Reshaping a helical minibinder against a lipocalin-like protein

The binder covered a patch of strands and loops on a lipocalin-like domain-containing protein from Flavobacterium branchiophilum, a surface mixing acidic side chains, hydrophobic groups and exposed backbone. Every structure and outcome here was computed, and no binding measurement contributed.

Target sequence: MTFKNLFLIGLGMLFFSCTPSKPIEEAKINGYWEIQNVVLPDGSEKGYKVNESIDYFEIKNHKGFRKKVHPQLDGSYLVSDDFEDVKVIQQSGKSYLVYPKTKDTVKEEILQASEHFLVLKDAKGFEYQYNRQEPYSKK

Starting binder sequence: SEEERRAERELVRELAEELLELIREEIEQLEREIAESGGGDPQAKIKLRFLKRQYERYKQRFARYFENPGPGELSPAEVLQLIAQFRAR

A model of the two together, with the target as the first chain:
Amino acid sequence: MTFKNLFLIGLGMLFFSCTPSKPIEEAKINGYWEIQNVVLPDGSEKGYKVNESIDYFEIKNHKGFRKKVHPQLDGSYLVSDDFEDVKVIQQSGKSYLVYPKTKDTVKEEILQASEHFLVLKDAKGFEYQYNRQEPYSKK
Amino acid sequence: SEEERRAERELVRELAEELLELIREEIEQLEREIAESGGGDPQAKIKLRFLKRQYERYKQRFARYFENPGPGELSPAEVLQLIAQFRAR
């Protein structure tokens, strides 16, 4: 009984997060992010299995990069040489990640950037939901 | 030979199970330490969350290997190196 009530409360919080009238805080994009869920254009959801790589953003003054990193057992991250330049732009009251080196200049709307959640929407209407991973390194 | 490849896969399985057990034991130890301290050490909680994700990552990687083994995907030496890396941290 209480488990079901807690679940419904959590769902309500997700709806609140899906209506971003607040300005996107660029600094909240930075750090390590693990994909958790994708909402398809028809509203259905697909959960992600645990991936060997996660995303890392480093953005300053509206410009930076996104790259894949591989968390290691010792708490370090192996960094690939592959990364994409990214820009943050504001357009019509919305915030976007723009990838200028891609052939079609891929663009993702930033729906949420908070302490724990990053939500991005691509041009096809797929919504990617990430959880922040806090780095661990105590060696 | 096919017998050699089968023996190698069995050794990978045994080593993978050893690695997962080591990670699980560390997770359980951290959970006990957090409970005994009243949950006050944020570094222990961060490490716990990290190791839980690593446990699931490697568990999934090993499961994929045994469903569809391929050349060079995983060897006993690689798993031994992972075990050594974990113990040395």
């Amino acid at each position: 009984m209480t488990f079901k009530n807690l679940f419904l409360i959590g769902l309500g919080m997700l709806f609140f997060s899906c209506t971003p009238s607040k300005p996107i805080e660029e600094a909240k994009i930075n750090g390590y992010w693990e994909i958790q869920n994708v909402v398809l254009p028809d509203g259905s959801e697909k959960g992600y299995k645990v991936n060997e790589s996660i995303d890392y953003f480093e953005i300053k003054n509206h410009k930076g990069f996104r790259k894949k990193v591989h968390p290691q057992l010792d708490g370090s991250y192996l960094v690939s040489d592959d990364f994409e330049d990214v820009k943050v732009i504001q357009q019509s009251g919305k915030s976007y990640l723009v990838y200028p080196k891609t052939k079609d200049t891929v663009k993702e709307e930033i729906l949420q950037a908070s302490e724990h959640f990053l939500v991005l929407k691509d041009a096809k209407g797929f919504e990617y939901q990430y959880n922040r991973q806090e780095p661990y390194s105590k060696k | 030979s096919e017998e050699e490849r089968r023996a190698e896969r069995e050794l990978v399985r045994e080593l993978a199970e050893e690695l997962l057990e080591l990670i699980r034991e560390e997770i359980e130890q951290l959970e006990r330490e957090i409970a005994e301290s009243g949950g006050g050490d944020p570094q222990a909680k961060i490490k716990l969350r990290f190791l839980k994700r690593q446990y699931e990552r490697y568990k999934q990687r090993f499961a994929r290997y045994f469903e569809n083994p391929g050349p060079g995907e995983l060897s006993p030496a690689e798993v031994l190196q992972l075990i050594a890396q974990f113990r040395a941290r």

The binder had 89 residues and three helices. Its second helix ran across the target's Val50, Pro71 and Tyr136, while all three helices met the target's Leu73. Each mutant carried several swaps in the binder and was compared with the reference, the best design so far.

The first mutant combined Ile46Asp, Arg57Phe and Gln60Asp, and was predicted to bind more weakly. Ile46 had rested against the target's Glu134 and Tyr136; aspartate lost the tyrosine and put like charges together. Phe57 still lay against the target's Val50 but could not reproduce arginine's salt bridge to Glu34 or its hydrogen bond to the Asn51 backbone. Asp60 gave up a hydrogen bond to the target's Val50 backbone. Any of these could have contributed.

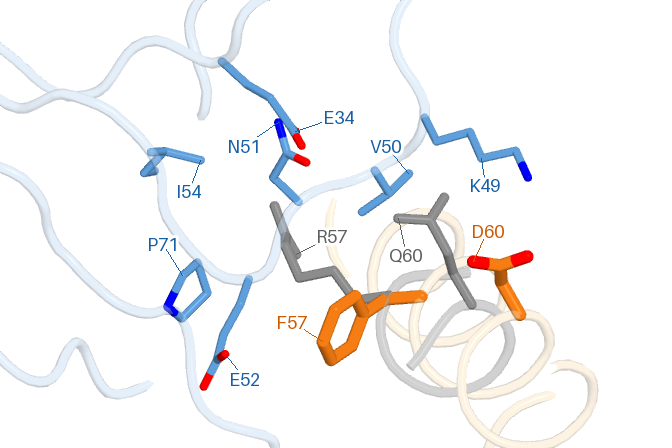
Arg57Phe and Gln60Asp near the target's Glu34, Val50 and Asn51, with old side chains gray, new ones orange and target residues blue. These views use one predicted model apiece and draw its polar contacts as dashes; the text goes by what most predictions agree on, which may be fewer bonds.

With Phe50Leu, Tyr58Lys and Gln85Leu, the modelled interface deteriorated sharply, and the binder could not be placed reliably. Phe50 had nestled among the target's Pro71, Gly75, Tyr77, Gln133 and Tyr136, a site leucine may have underfilled. Lys58 also put a charge where a ring had covered the target's Leu73.

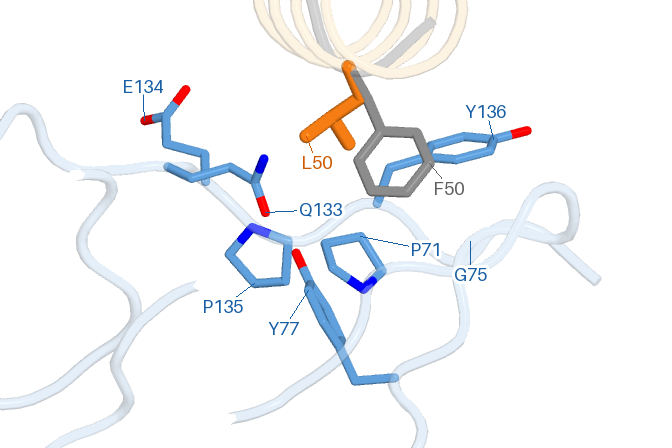
Phe50Leu, overlaid on the reference pose, among the target's Pro71, Tyr77 and Tyr136.

Predicted affinity was far lower for Phe50Met, Gln60Met, Arg61Lys and Ala88Trp, again without a dependable binding mode. Methionine is hydrophobic but lacks the flat face that phenylalanine had offered the target's proline and tyrosines. At position 60, it also removed the amide that had bonded to the target's Val50 backbone.

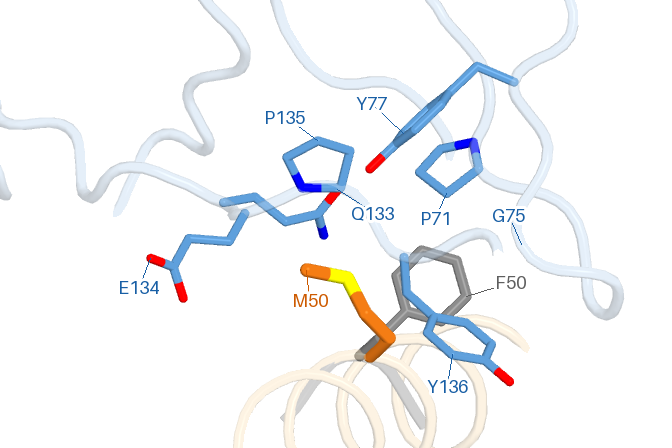
Phe50Met, overlaid on the reference pose, beside the target's Pro71, Tyr77 and Tyr136.

The mutant bearing Ile46Val, Gln54Leu and Glu56Asp ranked much lower, its position on the target uncertain. Gln54 had hydrogen-bonded to the target's backbone at Pro71 and Gln72, which a leucine side chain cannot do. The other swaps shortened side chains that had touched the target's Tyr136 and Val50.

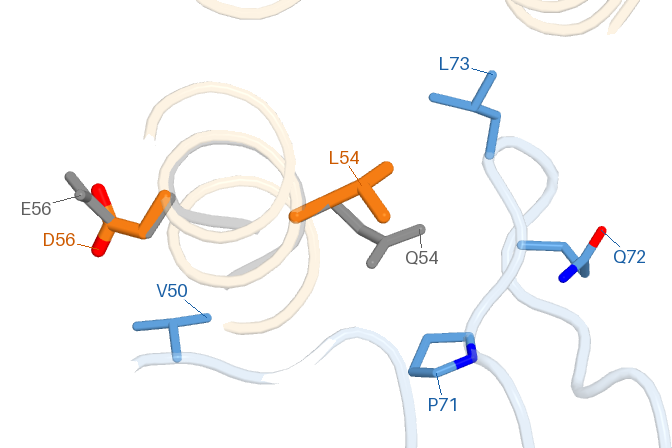
Gln54Leu and Glu56Asp with the target's Val50, Pro71, Gln72 and Leu73.

Next came Phe50Tyr, Tyr58Trp, Glu73Gly and Gln85Ser, and the modelled interface improved. Tyr50 kept the phenylalanine's contacts and added a hydrogen bond to the target's Gln72 backbone, plausibly through its hydroxyl. Trp58 still covered the target's Leu73, while Gly73 and Ser85 made no lasting contact. The new bond was an attractive explanation, though not tested alone. This mutant became the reference.

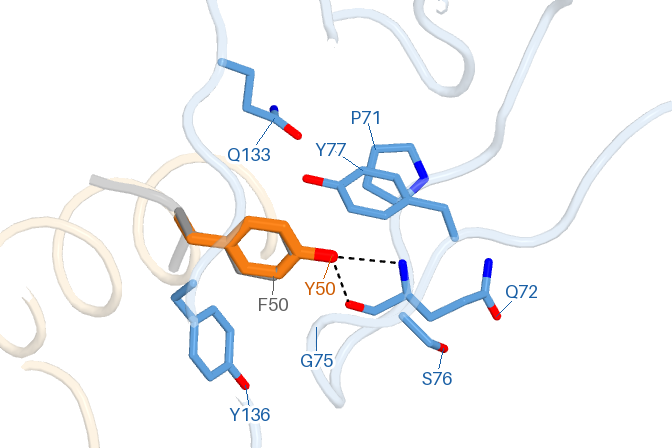
Phe50Tyr among the target's Pro71, Gln72, Tyr77 and Tyr136.

Tyr50Trp, Leu51Met and Glu56Met weakened the modelled interaction. Trp50 retained the bond to the target's Gln72 backbone but exchanged contact with Gln133 for Pro135, and the binder's Gln54 lost its packing against the target's Pro71. The larger ring may have fitted less neatly. Both methionines kept their predecessors' contacts.

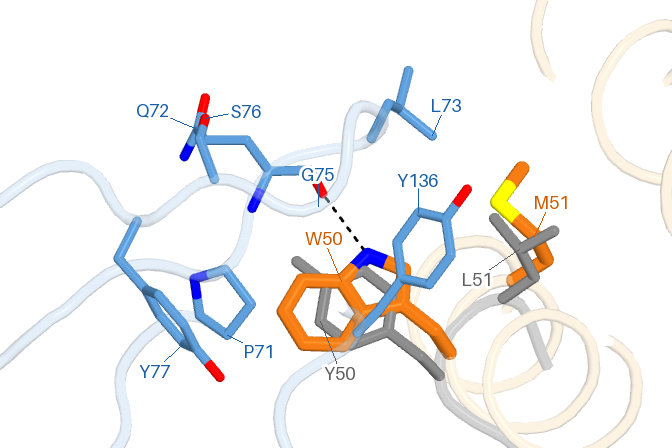
Tyr50Trp and Leu51Met near the target's Pro71, Leu73 and Tyr136.

A mutant with Lys47Pro and Arg64Ala ranked lower. Pro47 still touched the target's Tyr136, but proline lacks the backbone hydrogen that a helix normally uses and may have strained it. Ala64 lost arginine's salt bridge to the target's Glu52.

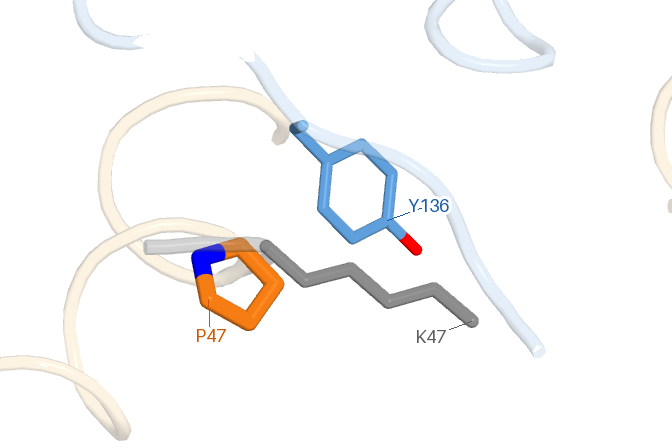
Lys47Pro beside the target's Tyr136.

Arg57Lys with Leu82Val was predicted to bind far more weakly, and no trustworthy complex emerged. Lysine kept the charge but lacked the branched, flat tip with which arginine could engage both Glu34 and the Asn51 backbone of the target. Charge alone may not have sufficed, although valine also shortened a side chain that had met the target's Leu73.

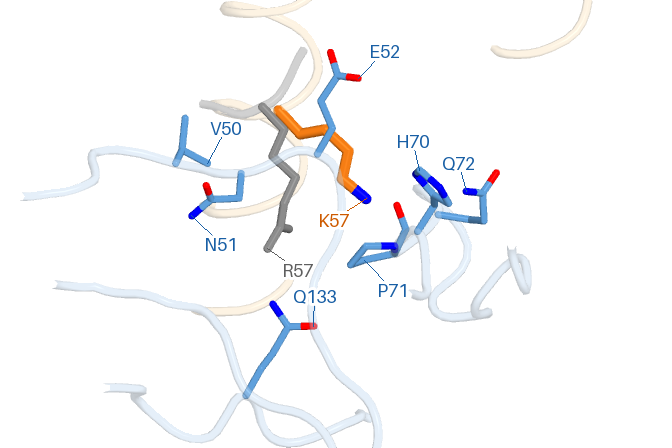
Arg57Lys, overlaid on the reference pose, near the target's Val50, Asn51 and Pro71.

Tyr50Ala, Arg53Glu, Gln54Glu and Glu56Leu together made the modelled interaction much weaker, leaving the binder's placement unresolved. Alanine removed the ring from the hollow by the target's Pro71. Glu53 replaced a partner of the target's Glu34 with a like charge, and Glu54 lost the amide hydrogens suited to backbone oxygens. Leu56's own effect could not be separated.

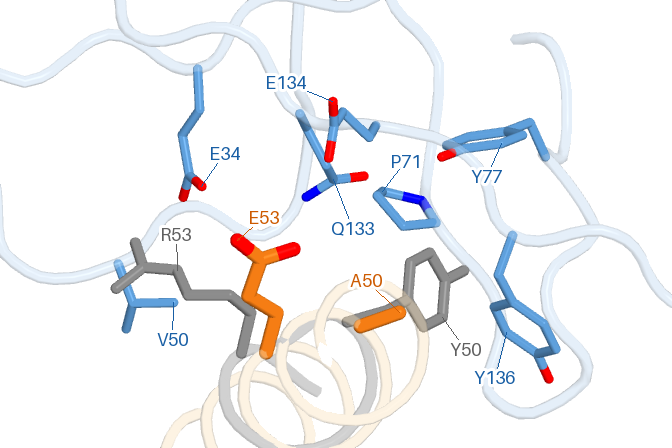
Tyr50Ala and Arg53Glu, overlaid on the reference pose, with the target's Glu34, Pro71 and Tyr136.

For Ile23Tyr, Arg53Gln, Gln54Asn and Arg57Gln, predicted affinity was much lower and the docking unreliable. Both arginines that had paired with the target's Glu34 became neutral. Asn54 may have been too short to reach the target's backbone, and Tyr23 added bulk beside the target's Leu73.

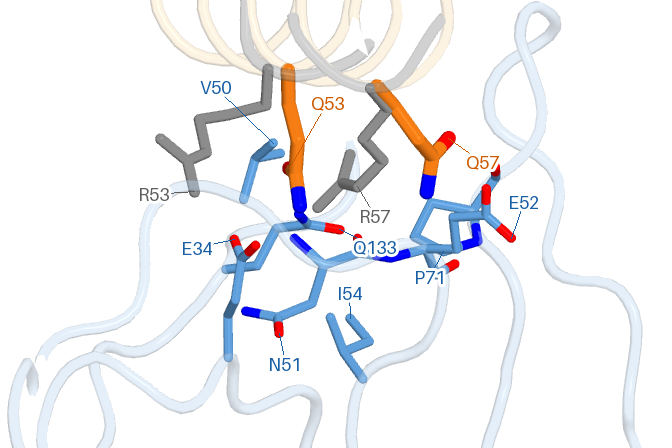
Arg57Gln and Arg53Gln, overlaid on the reference pose, near the target's Glu34, Val50 and Asn51.

Leu51Phe paired with Glu56Leu was predicted to bind more tightly. Leu51 had only grazed the target's Leu73, whereas phenylalanine reached Tyr136. Leu56 met the target's Val50 as glutamate had, now with a wholly nonpolar side chain. Methionines at both positions had accompanied a decline, so shape may have mattered as well as hydrophobicity. Both swaps passed into the new reference.

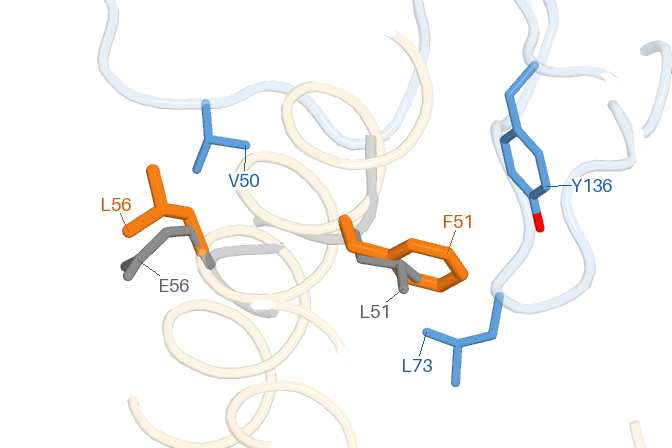
Leu51Phe and Glu56Leu with the target's Val50, Leu73 and Tyr136.

The modelled interface deteriorated severely with Glu33Thr, Arg53Leu, Gln54Met and Phe86Ile, which gave no credible arrangement. Leu53 could not replace arginine's links to the target's Glu34 and Lys49 backbone, nor Met54 the glutamine's hydrogen bonds. These losses seemed likelier causes than the other swaps, whose original residues had only brushed the target.

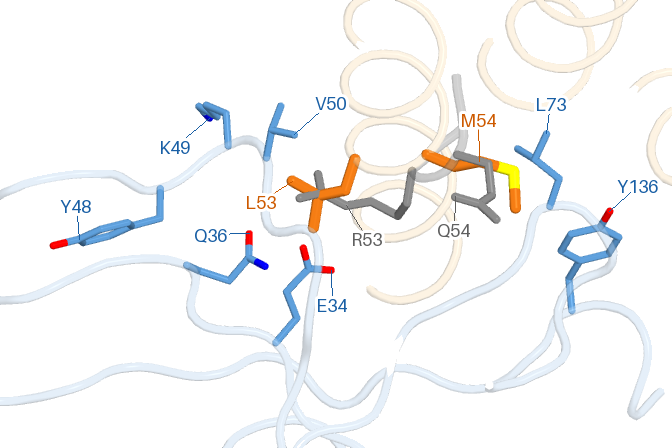
Arg53Leu and Gln54Met near the target's Glu34, Lys49, Val50 and Leu73.

Gln43Tyr, Tyr50Trp, Arg53Asn and Trp58Tyr ranked far lower, with no well-defined complex. Trp50 and Tyr58 had each appeared in docked designs. Suspicion therefore fell on Asn53, unable to form a salt bridge with the target's Glu34, and on the removal of Gln43, which had bonded to the target's Ser137 backbone.

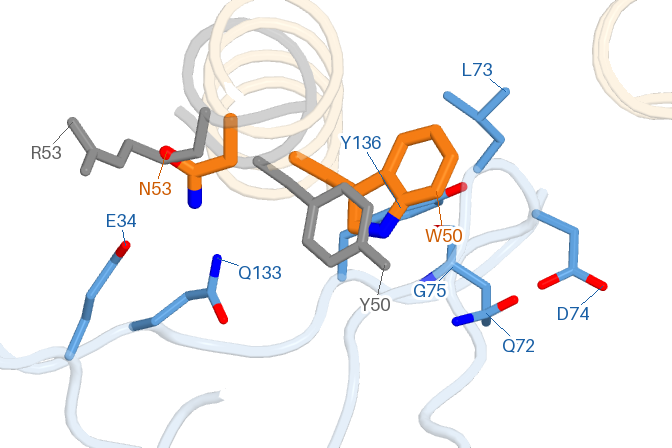
Tyr50Trp and Arg53Asn, overlaid on the reference pose, with the target's Glu34, Gln72 and Tyr136.

Predicted affinity was higher with Trp58Tyr, Arg61Lys and Leu82Met. Tyr58 still covered the target's Leu73 and Lys61 preserved the salt bridge to the target's Glu52, while Met82 touched Leu73 more lightly than leucine had. The gain may have come from the third helix, where Ser85 now hydrogen-bonded to the target's Asp74 backbone and the backbone of Ala88 to the target's Lys138. This became the reference.

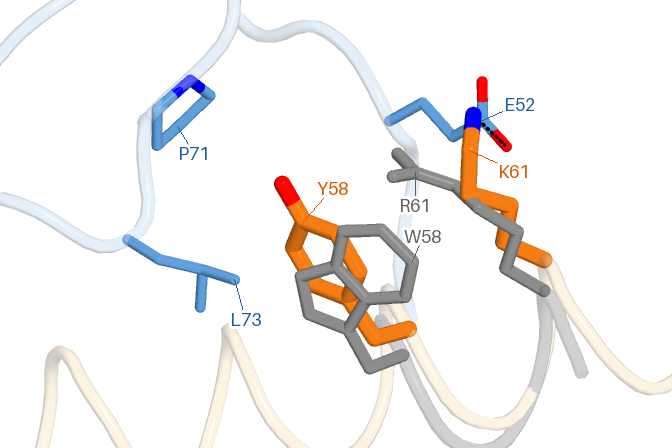
Trp58Tyr and Arg61Lys with the target's Glu52, Pro71 and Leu73.

With Glu8Gln, Glu21Arg, Arg87Leu and Arg89His, the modelled interaction became far weaker. Only position 89 engaged the target, where histidine settled against Asp74 and bonded through its backbone to Lys138. The binder's Gln43 lost its hydrogen bonds to the target's Ser137, but the contacts hardly explained so large a fall.

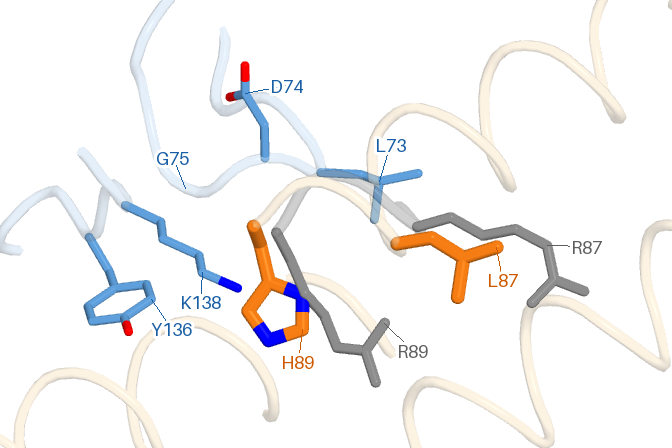
Arg89His and Arg87Leu with the target's Asp74, Tyr136 and Lys138.

Arg24Glu and Ala77Glu gave a much lower predicted affinity, although neither position had a lasting target contact before or after. The binder's Gln43 again let go of the target's Ser137, and Gln54 lost its packing on the target's Leu73. The added negative charge might have disfavored an acidic patch or shifted the helices, but the cause remained unclear.

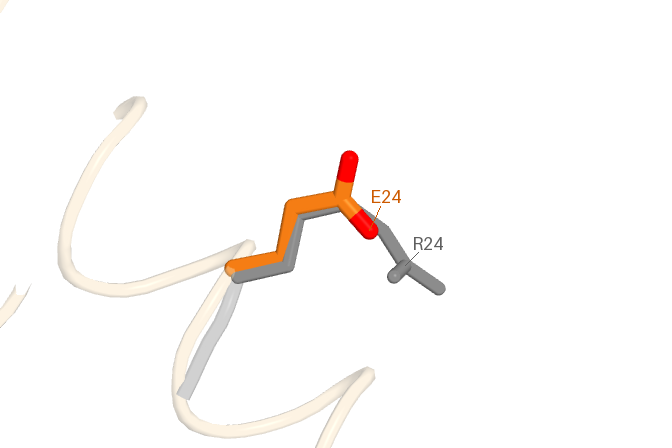
Arg24Glu, with no target residue near enough to be drawn.

The mutant carrying Gln29Arg, Glu33Gln and Gly72Tyr ranked lower. These positions also lay off the interface, and again the bonds between the binder's Gln43 and the target's Ser137 disappeared. Replacing a flexible loop glycine might have altered the fold, though the contacts did not show how.

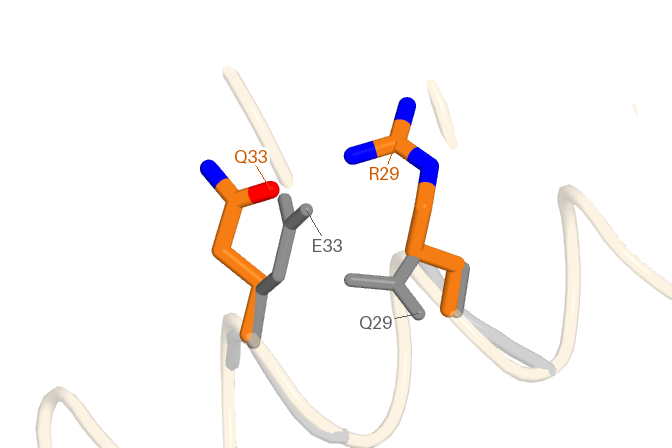
Gln29Arg and Glu33Gln, with no target residue within drawing range.

Gln43Glu, Tyr50Ala and Phe51Tyr were together predicted to bind much more weakly, with no reliable placement. Alanine again removed the ring and its bond to the target's Gln72 backbone, probably the main loss. Glu43 changed the partner of the target's Ser137, and Tyr51 added a hydroxyl to a ring lying against the target's Leu73 and Tyr136.

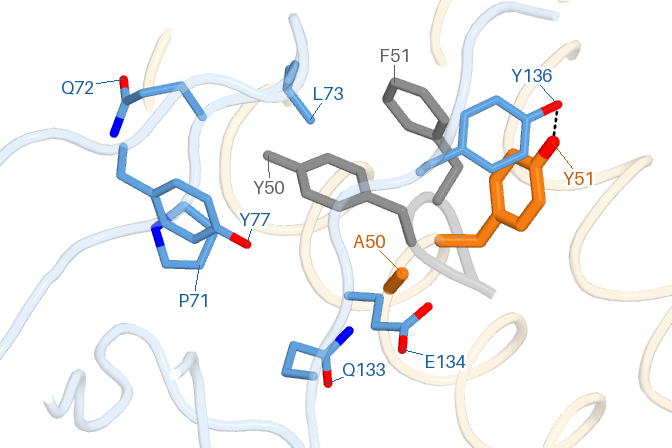
Tyr50Ala and Phe51Tyr near the target's Pro71, Leu73 and Tyr136.

Under Arg53Leu, Leu56Phe, Phe86Asn and Arg89Asn, the modelled interface deteriorated greatly and the binding mode became uncertain. Leucine once more removed a salt bridge to the target's Glu34. Phe56 added bulk beside the target's Val50, and Asn86 replaced a ring on the target's Leu73 with a small polar group.

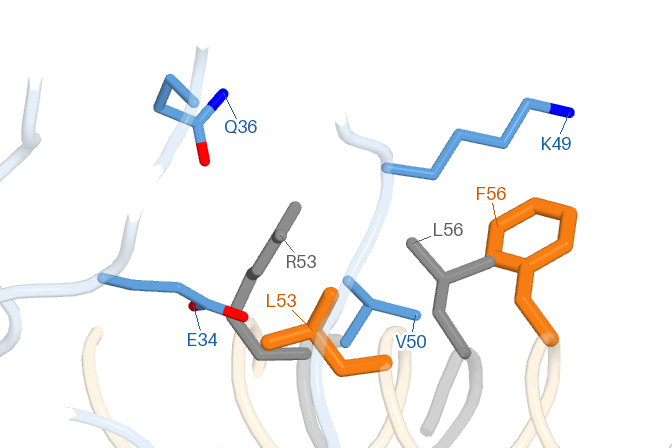
Arg53Leu and Leu56Phe, overlaid on the reference pose, near the target's Glu34, Lys49 and Val50.

The best design was thus the reference made with Trp58Tyr, Arg61Lys and Leu82Met. It ranked far higher than the start and had a confidently predicted interface. Its net swaps were Phe50Tyr, Leu51Phe, Glu56Leu, Arg61Lys, Glu73Gly, Leu82Met and Gln85Ser.

Final binder sequence: SEEERRAERELVRELAEELLELIREEIEQLEREIAESGGGDPQAKIKLRYFKRQYLRYKQKFARYFENPGPGGLSPAEVLQMIASFRAR

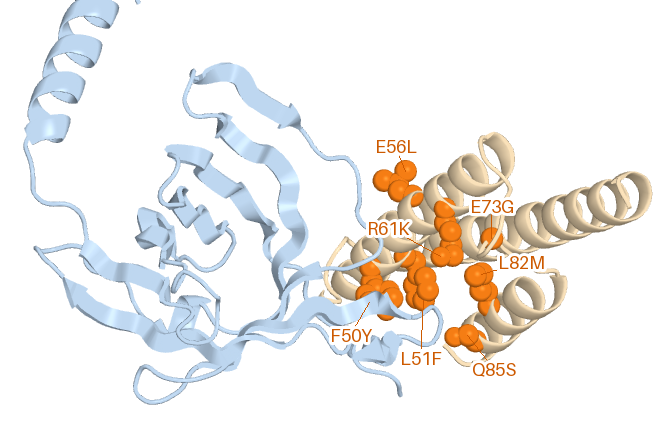
The final complex, with the target pale blue, the binder pale orange and side chains differing from the start as orange spheres.

Although no swap was tested alone, the predictions favored a clear pattern along the second helix. Binder position 50 called for a ring, preferably tyrosine, among the target's Pro71, Tyr77 and Tyr136. Positions 53 and 57 called for arginines, pairing with the target's Glu34 and nearby backbone, and position 54 for glutamine, bonding to the target's backbone at Pro71 and Gln72. Every mutant that altered 53, 54 or 57, or left 50 without a ring, ranked lower.

Around that core, the predictions favored the binder's Phe51 against the target's Tyr136, Leu56 against the target's Val50, a positive residue at 61 facing the target's Glu52, and hydrophobic cover for the target's Leu73 from binder positions 19, 23, 58 and 86. The best design also kept Gln43 and Gln60 for hydrogen bonds to the target's Ser137 and Val50. The predictions argued against acids facing the target's glutamates, proline in the binding helix, and assuming that a swap away from the interface would be harmless.